Designing a minibinder for a Pseudomonas phage tail assembly chaperone

How can a small protein hold on to a surface where charged and greasy side chains sit close together? Covering the greasy ones releases water, but covering a polar group costs energy unless it finds a new partner. That is the problem at this site on a phage tail assembly chaperone protein from Pseudomonas, shown here as a sequence that may be just one domain. The structures are models, so every effect on binding is a prediction, not a measurement.

Target sequence: MIYAKWIEADARFAFSLADNGGQQITASMRDALLSEEAAGKVIMPDANGLPVVVAPSPTAEQSAARERAWRDQALSAVMGIRDRHRDQKEINVPTTLSDEQFNELLMYMQALRDWPQSVDFPAPGHRPGGPVWIGSANDQV

Starting binder, 72 residues: NPPPLFNDTASRRGKAIEVQVIEEDGKYRLRVGEVKPGEELPEFSEVIPVDLPENPSQEEAEEAIRKWFRSQ

Predicted complex (target, then binder):
């Protein structure tokens, strides 16, 4: 039996053959946990204090890459709406968007392009939000 | 190999490392080794003096091991 104790001061588990006040696990579990940690996973306590593996926290570079990818996809998702409005104006037919909605769309697209320069980047909770009507416009293919 | 009084195992630089407190010739030492998958005994590579009181408590020995891990 192995005793797995979370050490808050060191932000890790101590695995001991002696009762250190930790949770009991098997030697096979300890070996598996340490193998996963050696491969780059992180060992954290669950709600009961037992060790489990989790994905490591993203680096600053990985967080930035995630947010740029999200931004590029968000731009791509609304590009068709912008192009449709411009095409409608060019051929002088009634537009799907009002002039106000189109202005809101362009402001959103600019906020997306500026997202990597925001003071809040790369926090996903501060992503630029789109106009409330954007879901309905995508449905009007 | 003297039997360990206390031990702790953690990953360092992609390897599972076990550190043990042992007593040799009336002195305490830390014995350090790599634990390889499926092996029951670590591959010991290092024996280091450690400053511990006579008949150290479990907490004193465990803290000495943790201090070594923090210094790595």

Each round makes one or more swaps in the binder and compares the result with the template, the best design up to that point.

1. What does R12K do? The binder's R12, in its first strand, sits near a like charge, the target's own R12. Prediction: The swap is computed to be neutral, and the template stays. K12 makes no lasting contact with the target. Lysine is still positive, and escaping this close approach seems to matter little.

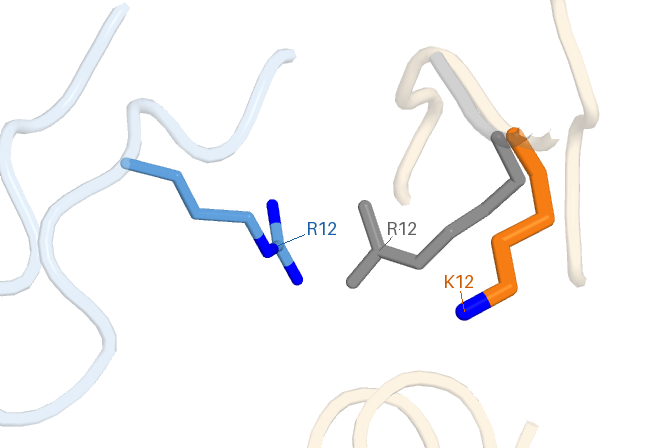
Binder swap R12K near target R12, with the old side chain in gray, the new one in orange and target residues in blue. In every panel, a dashed line is a polar contact in that particular model; only those that persist from model to model count as bonds in the text.

2. How does A10L fare? The binder's A10, also in the first strand, rests against target R12. Prediction: Computed binding goes down, so the swap is dropped. The variant cannot be placed reliably on the target, which leaves its contacts unknown. Leucine may need more room than this spot offers.

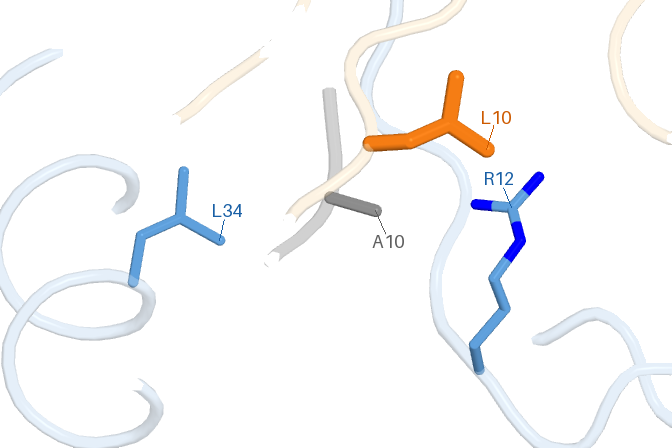
Binder swap A10L, with target R12 and L34.

3. What about A10V, which puts a shorter branched side chain where alanine meets target R12? Prediction: Valine is also expected to reduce affinity, and A10 remains. Again no dependable complex emerges. Valine usually suits strands, so the two results together suggest a limit on size.

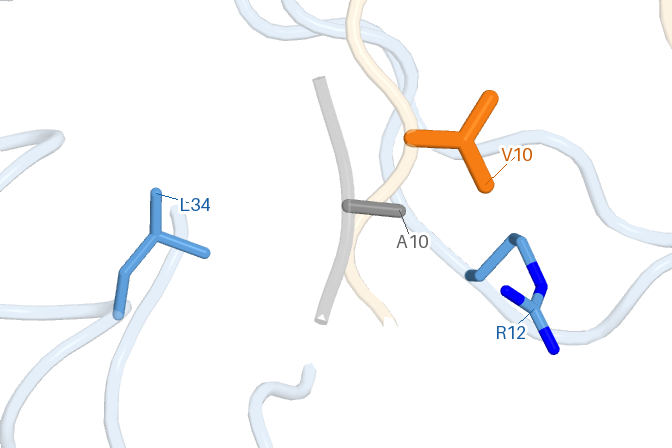
Binder swap A10V beside target R12 and L34.

4. What follows from N7F? The binder's N7, in the first strand, hydrogen bonds to target S16 through both backbone and side chain. It also bonds to the backbone of target L17 and lies against that residue. Prediction: The swap is computed to be strongly unfavorable and is discarded. The binding arrangement becomes uncertain. A phenyl ring cannot replace the amide's hydrogen bonds, and it may strand polar groups on the target without partners.

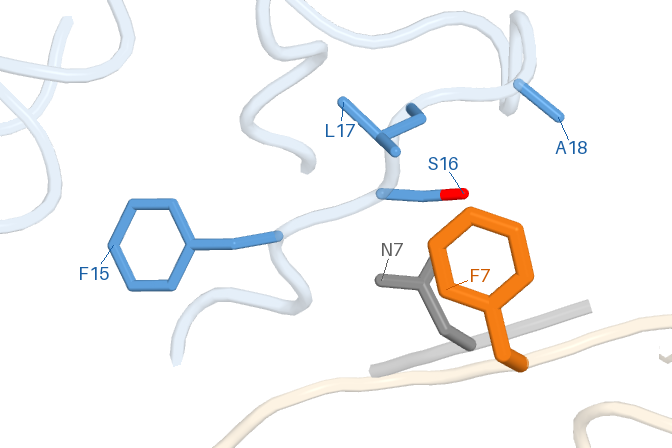
Binder swap N7F, with target F15, S16, L17 and A18.

5. What is the effect of Q58A? From the binder's helix, Q58 hydrogen bonds to the backbone of target D19, in a loop. Prediction: This is predicted to be deleterious, so Q58 stays. The model gives no trustworthy placement. Alanine has neither the reach nor the polar tip for that bond, whose loss is a plausible cause.

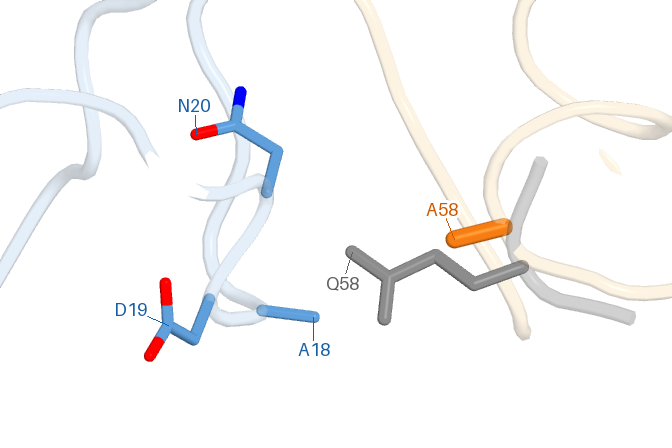
Binder swap Q58A near target A18, D19 and N20.

6. What happens with S11G and R70E together? The binder's strand residue S11 touches target E37 and hydrogen bonds to it and to the backbone of target L34. R70, in the binder's helix, forms a salt bridge with target D10. Prediction: Computed binding falls, and neither swap is kept. No clear docking is found. Glycine removes a hydroxyl and may loosen the strand, while glutamate could repel target D10, but this round cannot divide the blame.

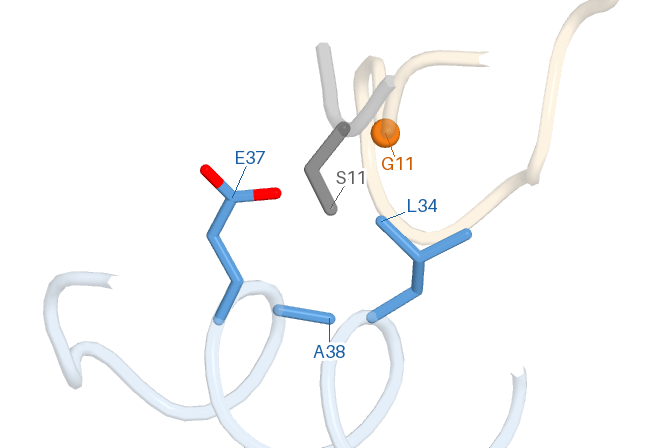
Binder swap S11G, with target L34, E37 and A38.

7. How does the pair D8E and P37L compare? In the binder's first strand, D8 forms a salt bridge with target R12, touches target A14 and hydrogen bonds to the backbone of target F15. P37, in a binder loop, has no consistent contact. Prediction: The pair is expected to enhance affinity and becomes the template. E8 keeps the R12 and A14 contacts but loses the F15 bond, while L37 settles against target D31. Elsewhere, binder N7 loses its side-chain bond to target S16, binder T9 and S11 let go of target L34, and binder R66 draws near the like charge of target R12. The added loop contact may help, but these mixed changes do not clearly explain the gain, and neither swap can take sole credit.

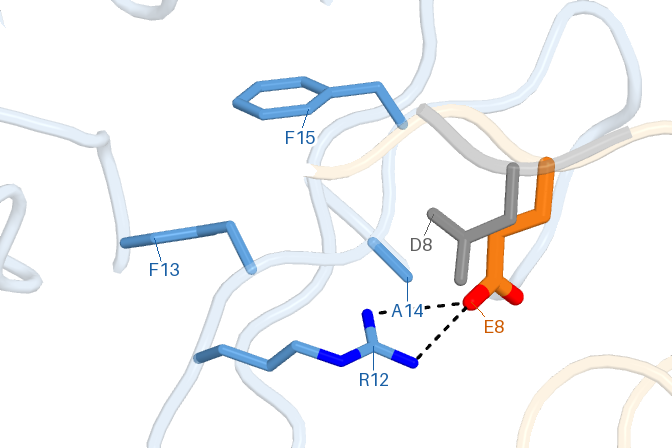
Binder swap D8E among target R12, F13, A14 and F15.

8. What does reversing a charge with R66E do? R66, in the binder's helix, lies on target I7 and close to the positive target R12. Prediction: Computed binding drops sharply, and the template is unchanged. The complex is too uncertain to read. Glutamate might look like a good partner for target R12, but it is shorter than arginine and may lose the I7 contact. It could also repel target D10, with which R66 paired in the starting design.

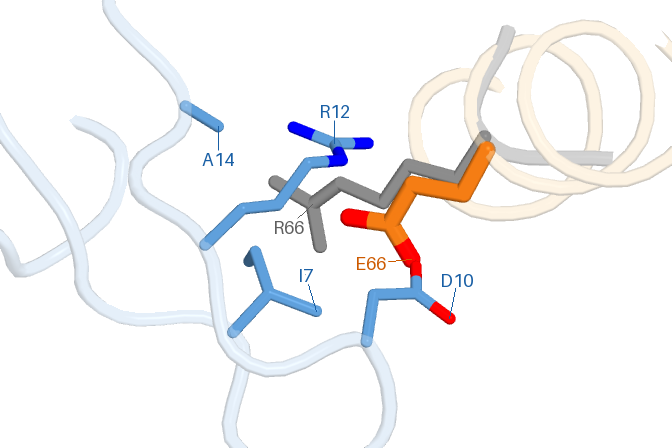
Binder swap R66E, with target I7, D10, R12 and A14.

9. What comes of R70A on its own? The binder's R70 both leans on target D10 and forms a salt bridge with it. Prediction: The swap is predicted to be highly deleterious, so R70 is retained. No reliable binding mode remains. Both replacements tried here remove the positive charge, and this single swap points to the pairing with D10 as an important anchor.

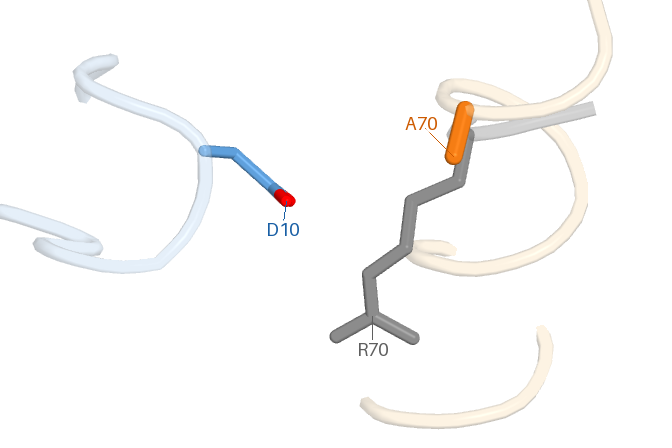
Binder swap R70A opposite target D10.

10. How does N7E fare? In the current template, binder N7 keeps its backbone bond to target S16, its bond to the backbone of target L17 and its contact with L17. Prediction: Computed binding goes up by a large margin, and E7 enters the template. It preserves those interactions, restores a side-chain hydrogen bond to S16 and also nestles against that serine. The longer side chain probably brings its acceptor oxygens into better reach. Set beside N7F, this suggests that extra size helps here when it comes with a suitable polar tip.

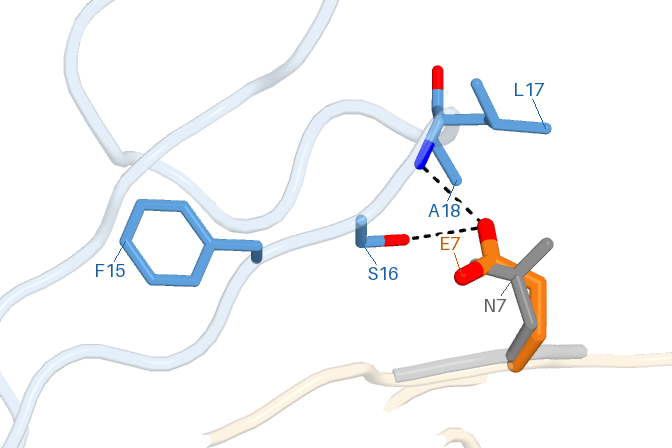
Binder swap N7E alongside target F15, S16, L17 and A18.

11. What does S11F do? By now, the binder's S11 only rests against target E37. Prediction: The swap is predicted to be beneficial and is carried forward. F11 contacts target F15, R30, L33, L34, E37 and I43. Nearby, binder G14 and G38 gain backbone hydrogen bonds to target E37 and D31 respectively, and binder L37 reaches target L34. The ring likely fills a largely hydrophobic pocket between the target's strands and helix that serine leaves open.

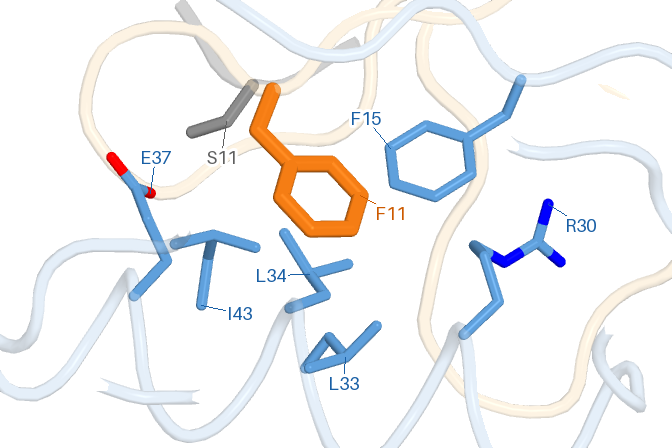
Binder swap S11F among target F15, R30, L33, L34, E37 and I43.

12. What happens with G14L? G14, in a binder loop, hydrogen bonds through its backbone to target E37. Prediction: Leucine is expected to reduce affinity greatly and is rejected. The variant has no well-defined position on the target. Glycine permits close approaches and backbone angles that other residues resist, so leucine may crowd the target's helix or distort the loop.

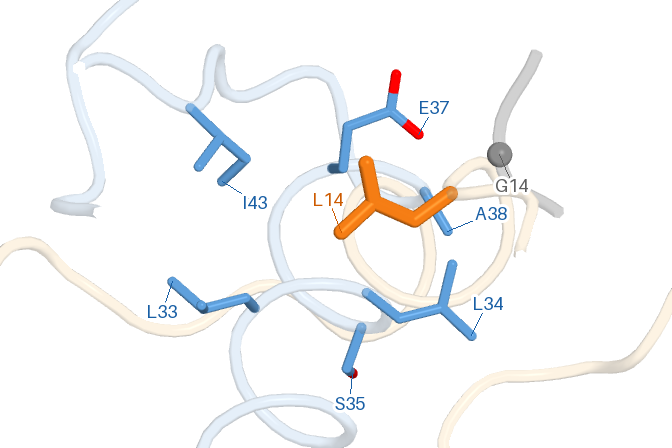
Binder swap G14L, overlaid on the template's pose, with target L33, L34, S35, E37, A38 and I43.

13. What about L37M with E62A? The binder's L37 lies against target D31 and L34, while E62, in its helix, just grazes target N20. Prediction: Together they are predicted to be neutral, so the template stands. M37 keeps both contacts and adds target S35, A62 has no regular partner, and binder A16 slips off target L34. Methionine seems a fair substitute for leucine, although the two swaps could have offsetting effects.

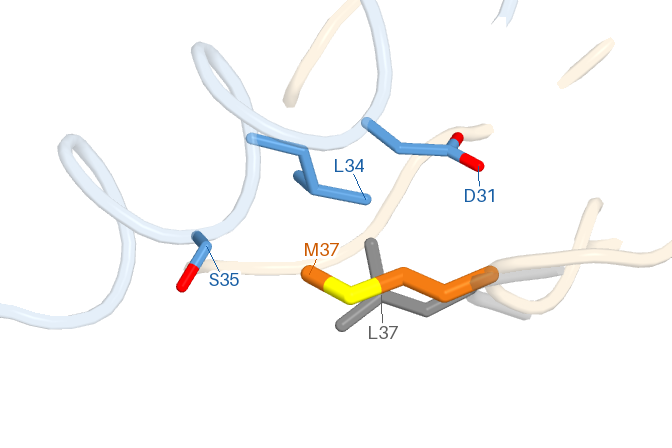
Binder swap L37M, with target D31, L34 and S35.

14. How does T9Y compare? The binder's T9 pairs backbone to backbone with F15 in a target strand. Prediction: The swap is computed to be unfavorable, and T9 stays. Y9 keeps the backbone bond, touches target F15 and R30, and hydrogen bonds to R30. These added contacts do not account for the decline. One possibility is that the ring fits only with some strain in a region binder F11 already uses.

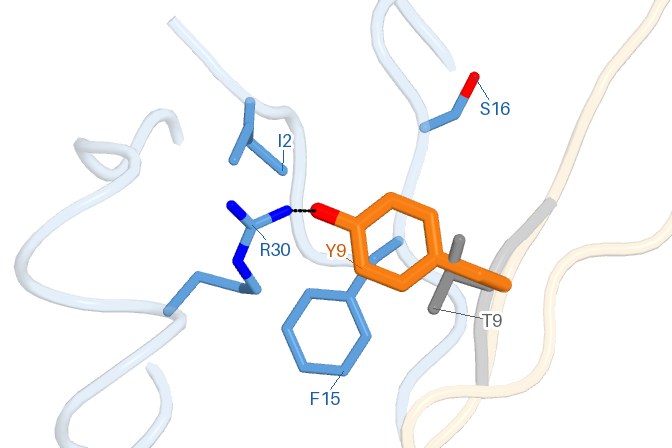
Binder swap T9Y near target I2, F15, S16 and R30.

15. What follows from A16F? A16, in the binder's second strand, sits against target L34. Prediction: Computed binding goes down, and the swap is set aside. F16 touches target F15, R30 and L34, but binder F11 loses target R30 and binder G38 loses its bond to target D31. The new ring may compete with F11 for space and disturb the fit around it.

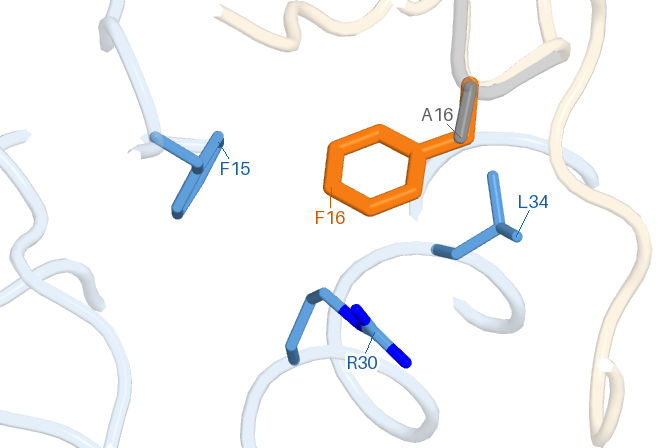
Binder swap A16F, with target F15, R30 and L34.

16. What do F11S and R13N do together? The binder's F11 occupies the pocket around target F15, L33, L34 and I43, while its loop residue R13 only brushes target E37. Prediction: The combination is predicted to be deleterious and is not adopted. S11 touches only E37, and N13 has no persistent contact. The binder's G14 and G38 bonds vanish, as does the contact of L37 with target L34. This mirrors round 11, so the missing ring is the likely main cause, though R13N may contribute.

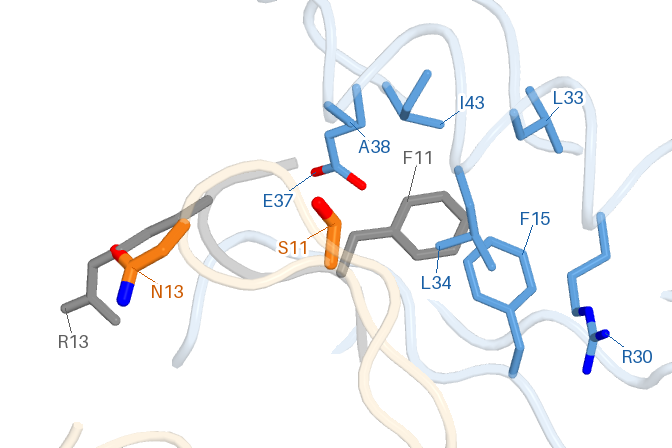
Binder swaps F11S and R13N, with target F15, R30, L33, L34, E37, A38 and I43.

17. What is the effect of A16S, which adds a hydroxyl where the binder's alanine meets target L34? Prediction: Computed binding is about the same, and A16 is kept. S16 on the binder still touches L34. Taken with A16F, this suggests that small size matters more here than strict hydrophobicity.

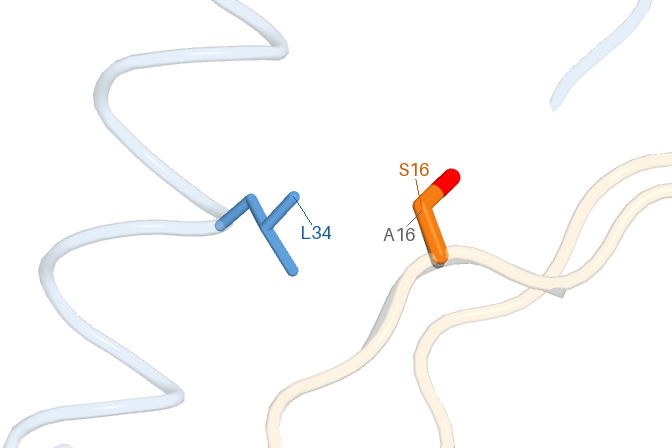
Binder swap A16S next to target L34.

18. How does V35Q fare? V35, in a binder loop, makes only glancing contact with target R30 and L34. Prediction: Affinity is expected to change little, so the template holds. Q35 just skims R30, and binder G38 loses its bond to target D31. The position appears peripheral, and that bond may contribute little by itself.

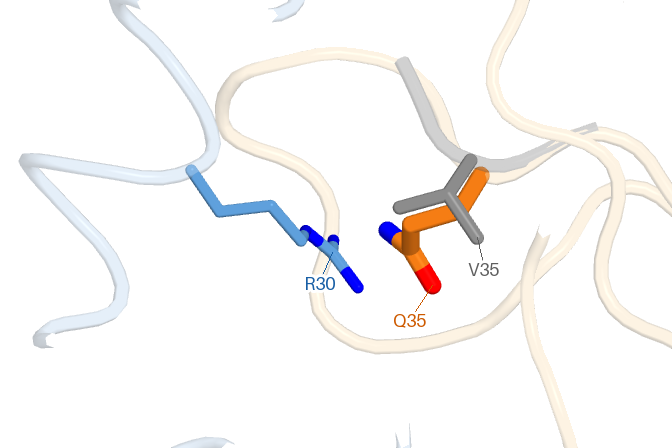
Binder swap V35Q near target R30.

The best design overall is the template from round 11, carrying N7E, D8E, S11F and P37L. Its modelled interface is well defined, and it is predicted to bind far better than the starting binder.

Final binder: NPPPLFEETAFRRGKAIEVQVIEEDGKYRLRVGEVKLGEELPEFSEVIPVDLPENPSQEEAEEAIRKWFRSQ

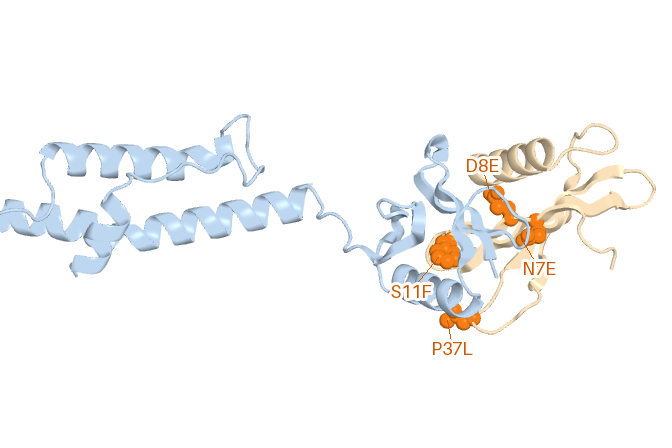
The whole final complex, with the target in pale blue, the binder in pale orange and side chains that differ from the start as orange spheres.

What does this target want from a binder? The predictions favor a first strand that pairs with the target's backbone at F15 and S16. Along that binder strand, they favor glutamate at 7 for hydrogen bonds to target S16 and L17, and phenylalanine at 11 for the hydrophobic pocket. Threonine does better than tyrosine at 9, and alanine better than valine or leucine at 10. An acid at 8 facing target R12 and leucine or methionine at 37 against the target's helix also fit, though swaps at those positions were only tested in pairs.

On the binder's helix, the predictions favor Q58 for the backbone of target D19, R66 against target I7, and R70 for the salt bridge with target D10. They also favor glycine at binder position 14 and a small residue at 16, while 12 and 35 tolerate the swaps tried. The changes to avoid are a phenyl ring at 7, added bulk at 9, 10, 14 or 16, and loss of the long polar or positive side chains at 58, 66 and 70. Extra contacts alone are a poor guide, since rings at 9 and 16 touch more of the target yet lower computed binding.